An exposed β-strand asks two things of a binder: backbone groups that can satisfy its hydrogen bonds, and side chains that suit the surface around it. On this target, a GIY-YIG nuclease family protein from Brevundimonas, that surface mixes nonpolar patches with arginine-rich loops. No experimental data stand behind the structures or binding outcomes here; all are predictions.

The target sequence: MRRHIDCIPDTGGVYAFLLDDPDALTPALDRARLKLDSLRLGRRAILYLGASGGSLRRRVKAHLSNDTGRSTFRMSLGAVLAEQLDLRVVPNPHVSYFWFEPDGELRLSAWIAANVSVAVRASAEAMVEEKSLIADEKPLLNITGRRRQPSAETLMVMRREMRGLPLDPKTLN

The starting design, a 64-residue minibinder: MKIIEAEITVSKDKKYADARIKTESGKEWESYGVGSLKGKATKKRVKAFIELFKDVGKVKINER

Structure prediction before any mutation:
Amino acid sequence: MRRHIDCIPDTGGVYAFLLDDPDALTPALDRARLKLDSLRLGRRAILYLGASGGSLRRRVKAHLSNDTGRSTFRMSLGAVLAEQLDLRVVPNPHVSYFWFEPDGELRLSAWIAANVSVAVRASAEAMVEEKSLIADEKPLLNITGRRRQPSAETLMVMRREMRGLPLDPKTLN
Amino acid sequence: MKIIEAEITVSKDKKYADARIKTESGKEWESYGVGSLKGKATKKRVKAFIELFKDVGKVKINER
């Protein structure tokens, strides 16, 4: 058994990012008026679910890289942690995704390394399984598959604020 | 989803652990700490990782 990224199969499948210590996000979630559901997968909260048709290893590596704009997991998590970690955005006004300044990317990656686990499952039916898992588990940091839920709307507003875009009045009650 | 079985493997130096887990639906997953994947594994993280499974009905711990 390997102790590096090569432990993750170079096959298609599904993956989950898990919060190992619920207290690690509690202050940031309270500020955003967001809640984690009950603990799942043992005593851990499921933060994000995803799939890759080609390579779990490549997909997970991308999420763990200092490359936030290529990772919906990092964008969502970074939006939640922005104040706590002093994350400053390097915007591109032509696209919906964003990066943090280099030190911010490092702080986010260090936080993930300290507080997050990944679980993977090789599967030839990755996209079907992903849809079912997201529908069932409703992970806090996923937007697709959850768009009409209040917590997903809150997260969309937070991501827009990271980019410097005006608040969307439809997300206010 | 609920975990019904966990097989935890710990390295001989006690600095790395992973788990093979089975859920109620019978699906199996492999779980790793992100710090461990990036070479930042410690005995403290391994102990905390093992504690995550203490309430699972069927747990096996191996050493490698």
């Amino acid at each position: 058994m390997r102790r590096h990224i090569d432990c993750i199969p170079d096959t298609g499948g599904v993956y989950a990012f898990l919060l190992d210590d619920p207290d690690a996000l509690t202050p940031a979630l309270d500020r955003a008026r967001l809640k984690l559901d009950s603990l799942r997968l043992g005593r851990r909260a499921i933060l994000y679910l995803g799939a890759s048709g080609g390579s779990l290893r490549r997909r997970v590596k991308a999420h763990l890289s200092n490359d936030t704009g290529r990772s919906t997991f990092r964008m969502s998590l970074g939006a939640v942690l922005a104040e706590q970690l002093d994350l400053r955005v390097v915007p591109n006004p032509h696209v919906s995704y964003f990066w943090f300044e280099p030190d911010g990317e490092l702080r986010l990656s260090a936080w993930i390394a300290a507080n997050v686990s990944v679980a993977v499952r090789a599967s030839a039916e990755a996209m079907v399984e992903e849809k079912s898992l997201i529908a069932d588990e409703k992970p806090l940091l996923n937007i697709t598959g959850r768009r009409r839920q209040p917590s997903a709307e809150t997260l969309m507003v937070m991501r827009r604020e990271m980019r410097g875009l005006p608040l969307d009045p439809k997300t206010l009650n | 989803m609920k975990i019904i079985e966990a097989e935890i493997t710990v390295s001989k130096d006690k600095k790395y652990a992973d788990a093979r887990i089975k859920t109620e639906s019978g699906k199996e997953w492999e779980s790793y700490g992100v710090g461990s994947l990036k070479g930042k594994a410690t005995k403290k993280r391994v102990k905390a990782f093992i504690e995550l499974f203490k309430d699972v009905g069927k747990v096996k711990i191996n050493e490698r």

The binder lays its third strand alongside the target strand that runs from V116 to R121. Its first helix begins near the target's A113, and its second meets the target loop carrying R43 and R44. Each mutant is made from, and compared with, the baseline, meaning the best design so far.

D55Q, in a binder loop, leaves predicted binding about unchanged. The aspartate forms a salt bridge with the target's R43, whereas the neutral glutamine only grazes it. That charge pair seems to contribute little, as is common where water competes for both partners. The baseline keeps D55.

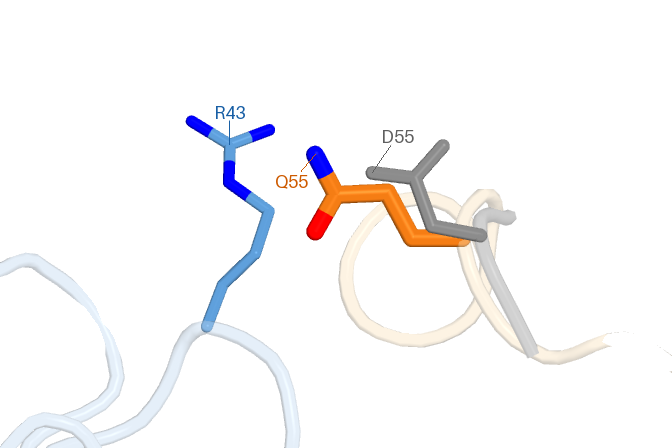
D55Q beside the target's R43, with the old side chain in gray, the new one in orange and the target in blue. Each close-up shows one of several predicted models, with close polar atoms joined by dashes; the discussion ignores those that don't recur across predictions.

V34W, in the binder's first helix, is predicted to be tolerated but brings no gain. Valine nestles among the target's L64, I112, A113, V116 and S117, while the much larger tryptophan instead rests against the target's H4 and hydrogen bonds to it. Nearby hydrogen bonds are lost, but new ones to the target's R40 and R121 may compensate. Valine stays.

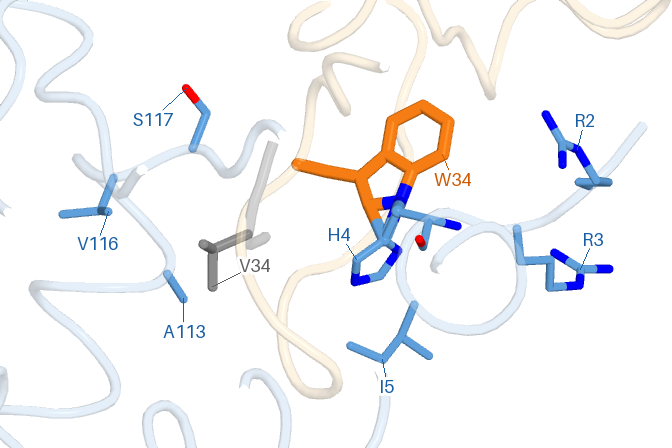
V34W with target residues including H4, A113, V116 and S117.

The mutant combining E28K, G33A and K54H is a far poorer predicted binder. In the baseline, the binder's strand residues E28 and G33 make only light contact with the target strand, and its loop residue K54 leans on the target's R43. The mutant cannot be placed reliably on the target, so its contacts offer no explanation and no single mutation can be blamed.

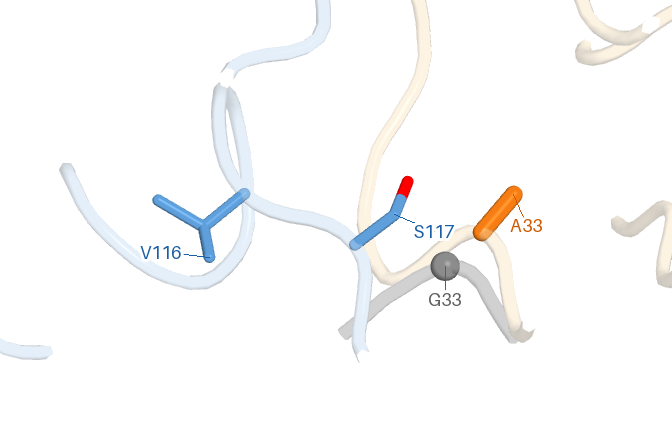
G33A near the target's V116 and S117.

With I3E, G35S and F49M together, predicted affinity decreases sharply, and no dependable bound arrangement emerges. I3E puts a charge where isoleucine lay against the target's L41 and G42. G35S adds a side chain where the binder's backbone bonds to the target's A113, and F49M alters a marginal contact with the target's R44. Lost packing or crowding could each be responsible.

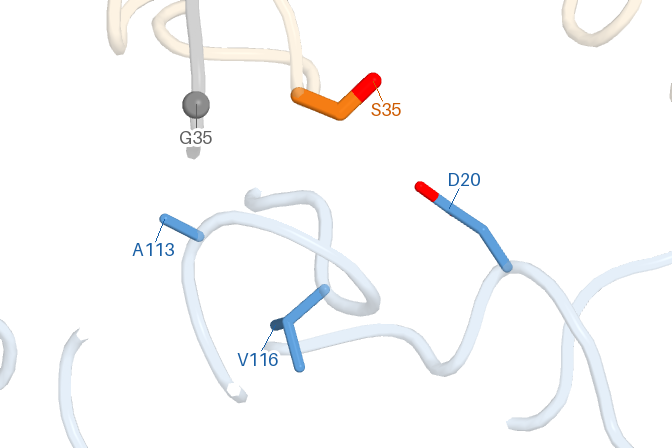
G35S overlaid on the baseline pose, with the target's D20, A113 and V116.

Y32E, in the binder's third strand, is predicted to be severely damaging. Tyrosine covers the target's C7, I8 and V118 and hydrogen bonds to the C7 backbone; with glutamate, the binder has no well-defined position. A short, charged side chain is probably a poor substitute for a ring on this nonpolar patch.

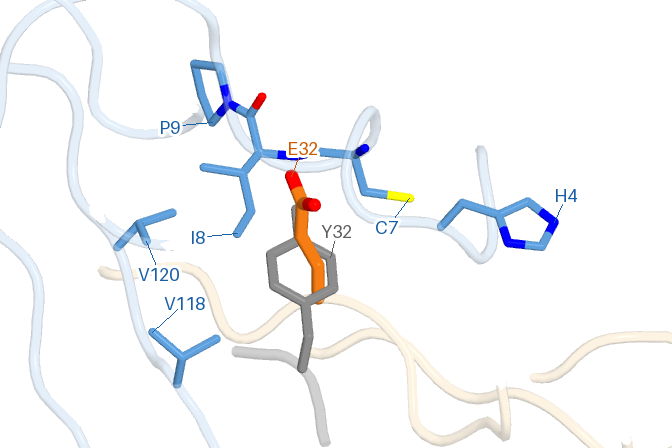
Y32E overlaid on the baseline pose, with target residues including C7, I8 and V118.

One position earlier, S31I increases predicted affinity. Serine hydrogen bonds to the target's R44 and touches A119. Isoleucine gives up that bond but reaches the target's L18 as well as A119, while the binder's F53 settles against R44. A branched, nonpolar side chain favors strand geometry and plausibly covers this patch better. This mutant becomes the baseline.

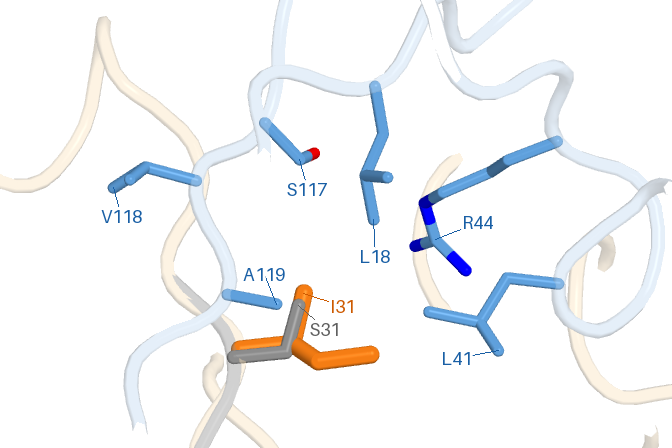
S31I among target residues including L18, R44 and A119.

Predicted binding is essentially unchanged by E30I. Either residue at this binder strand position pairs with the target's V120 through the backbone, which may be why the side chain matters little. The binder's M1 trades a hydrogen bond to the target's E137 for bonds to R40 and G42, with no net benefit, and the mutation is not adopted here.

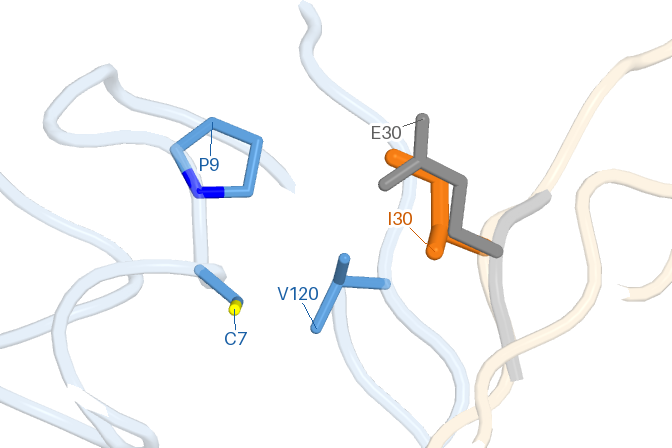
E30I with the target's C7, P9 and V120.

W29D, on the same strand, greatly reduces predicted binding. The tryptophan spreads across the target's V14, Y15, A119, V120, R121 and L133, and the aspartate mutant finds no convincing way to dock. Aspartate probably leaves that broad surface uncovered while bringing a charge that is costly to bury.

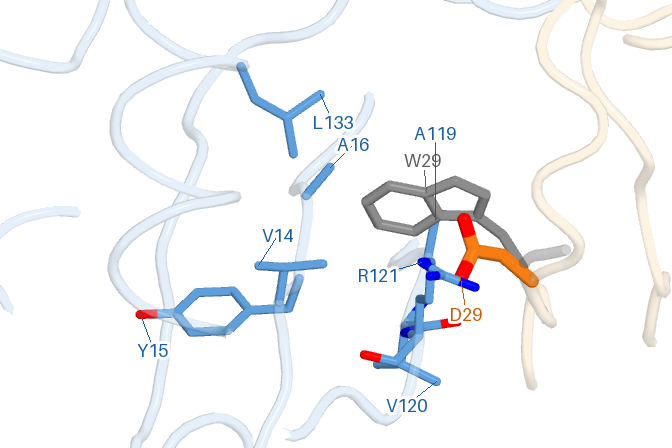
W29D overlaid on the baseline pose, with target residues including V14, Y15, R121 and L133.

When E30K, Y32M and F53L are combined, the modelled interface deteriorates badly. Backbone pairing with the target's V118 and V120 survives, and methionine still contacts the target's C7. However, the binder's L53 scarcely reaches the target's R44, and contacts with the target's R2, R3 and I5 disappear. Losing the aromatic rings may matter, but their effects cannot be separated from the charge reversal.

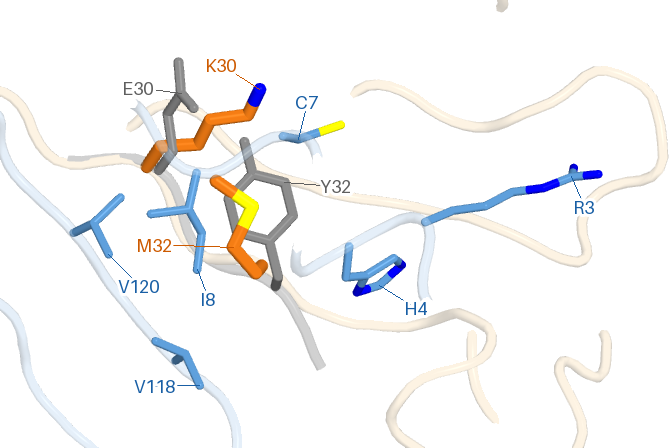
Y32M and E30K with target residues including C7, I8, V118 and V120.

I31M, V34Q and G35F together make a much poorer predicted binder. Methionine retains contact with the target's L18 and A119. Glutamine, though, leaves valine's nonpolar niche to hydrogen bond with the target's D20 and A114, and phenylalanine finds no stable partner. Backbone bonds to the target's V116 and A113 vanish, suggesting that the binder's first helix is no longer well seated.

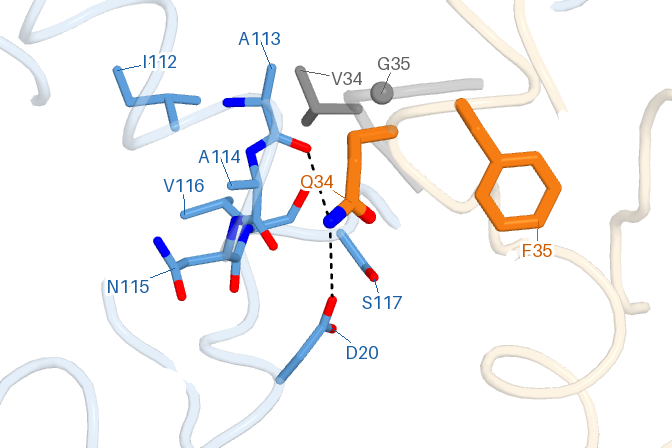
V34Q and G35F with target residues including D20, A113, A114 and V116.

E28I is predicted to be tolerated, performing much like the baseline. Glutamate at this binder strand position only brushes the target's R121, and isoleucine does little more against V120 and R121. A nonpolar side chain apparently earns nothing with so little to cover, and E28 remains.

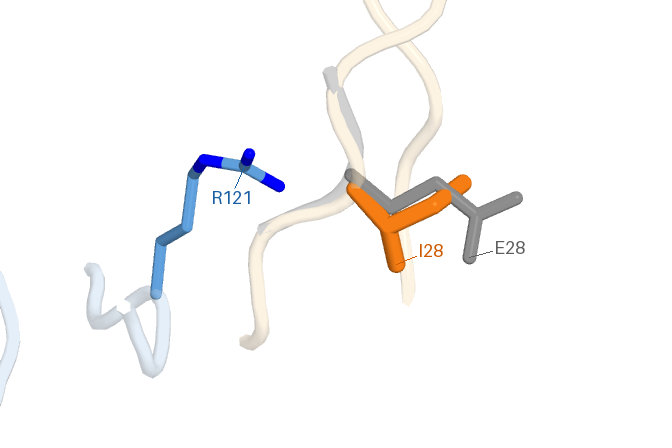
E28I beside the target's R121.

For the mutant carrying I31S, Y32R and F53Y, predicted affinity decreases steeply. Serine loses the target's L18, reversing the earlier gain. Arginine keeps the strand pairing and hydrogen bonds to the backbone of the target's C7 but no longer packs against that residue, while tyrosine adds a hydrogen bond to the target's R44. The new polar contacts seem not to repay the lost packing.

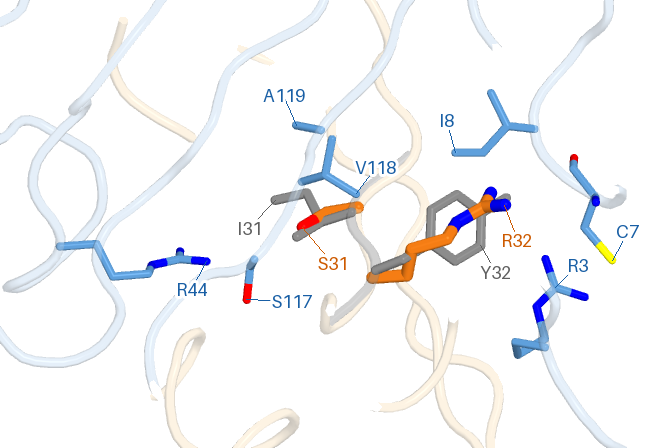
Y32R and I31S with target residues including C7, R44, V118 and A119.

The combination of E30I, G33P and K38L is predicted to be advantageous. In the binder's first helix, lysine's hydrogen bond to the backbone of the target's L64 gives way to nonpolar contact between the leucines. Proline, like glycine, hardly touches the target's V116 and S117, but may stiffen the binder where strand turns into helix. E30I was neutral alone, which points toward the other mutations or a joint effect. All three enter the baseline.

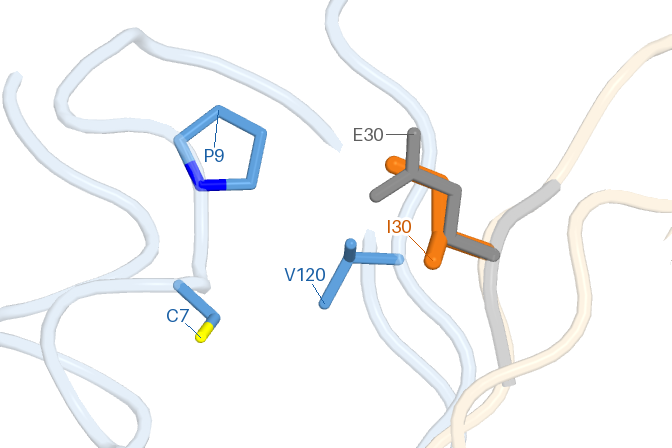
E30I near the target's C7, P9 and V120.

L37W, also in the first helix, reduces predicted binding. Leucine sits against the target's I5 and I8, with backbone hydrogen bonds to H4 and I5. Tryptophan reaches further, to the target's C7, L64 and V118, but those bonds are lost and the binder's L38 parts from L64. The bulky ring may displace better interactions than it creates.

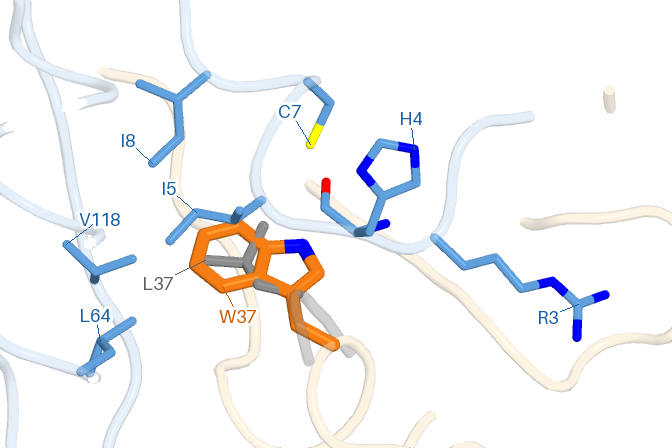
L37W with target residues including H4, I5, I8 and L64.

With I30V, predicted affinity holds about steady. The smaller side chain preserves the backbone bond to the target's V120, and other contacts stay as they are. This again suggests that the position works mainly through its backbone. The baseline keeps isoleucine.

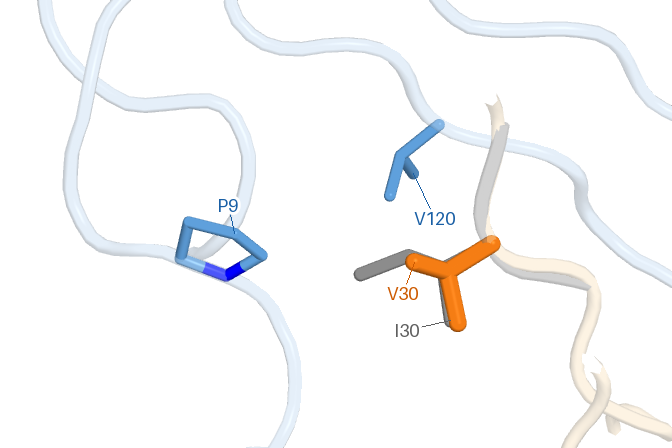
I30V beside the target's P9 and V120.

I3R, P33R and S36Q are jointly predicted to be very damaging. Arginine at binder position 3 abandons the target's L41 and G42, and the binder's M1 loses its backbone bonds to that loop. Binder positions 33 and 36 make only glancing contact before and after. Release of the binder's N-terminus is a plausible cause, as is extra positive charge near an arginine-rich site.

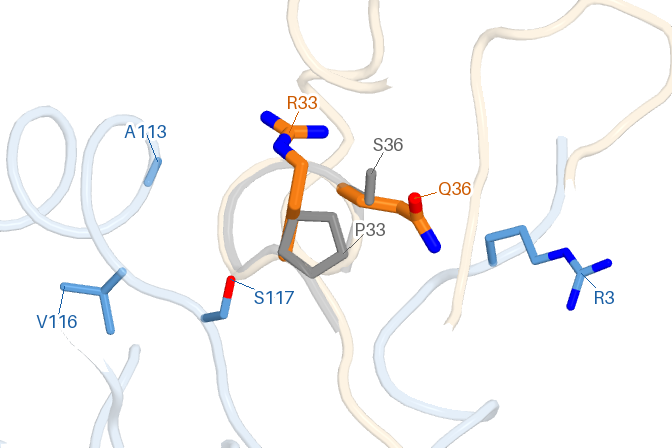
P33R and S36Q with the target's R3, A113, V116 and S117.

L52N, in the binder's second helix, leaves predicted binding roughly where it was. Leucine rests on the target's D20 and R44; asparagine stays against R44 and hydrogen bonds to it and to the D20 backbone. This polar edge appears to accept either kind of contact, and leucine is retained.

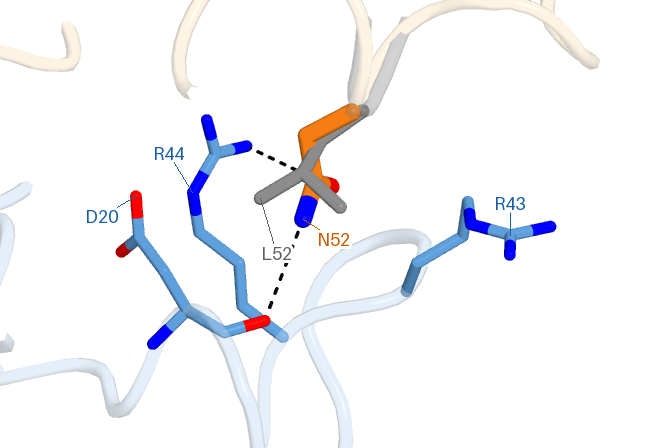
L52N with the target's D20, R43 and R44.

The best design overall carries E30I, S31I, G33P and K38L. It is a far better predicted binder than the start, and its interface is modelled with confidence.

Its sequence: MKIIEAEITVSKDKKYADARIKTESGKEWIIYPVGSLLGKATKKRVKAFIELFKDVGKVKINER

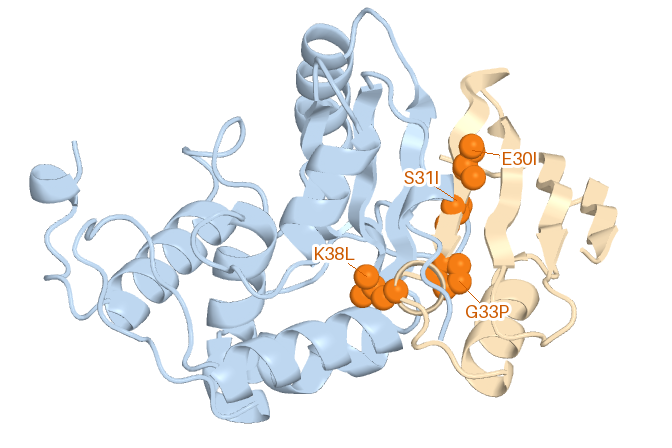
The whole final complex, with the target in pale blue, the binder in pale orange and the side chains changed by E30I, S31I, G33P and K38L as orange spheres.

The predictions favor a binder strand that pairs with the target's V118 and V120 and covers the neighboring surface with nonpolar side chains. Single mutations give the clearest support for a large aromatic at binder position 29, isoleucine at 31 and tyrosine at 32. Combined mutations suggest, less directly, keeping the binder's I3 against the target's L41 and its F53 against the target's R44. Around the first helix, the favored binder has P33, a small G35 and leucines at 37 and 38, with valine at 34, although tryptophan is tolerated there.

The same predictions argue against acidic replacements at binder positions 29 and 32, tryptophan at 37, and trading central packing for polar contacts. Binder positions 28, 30, 52 and 55 accept the single mutations tried, so they offer room for variation but little expected gain.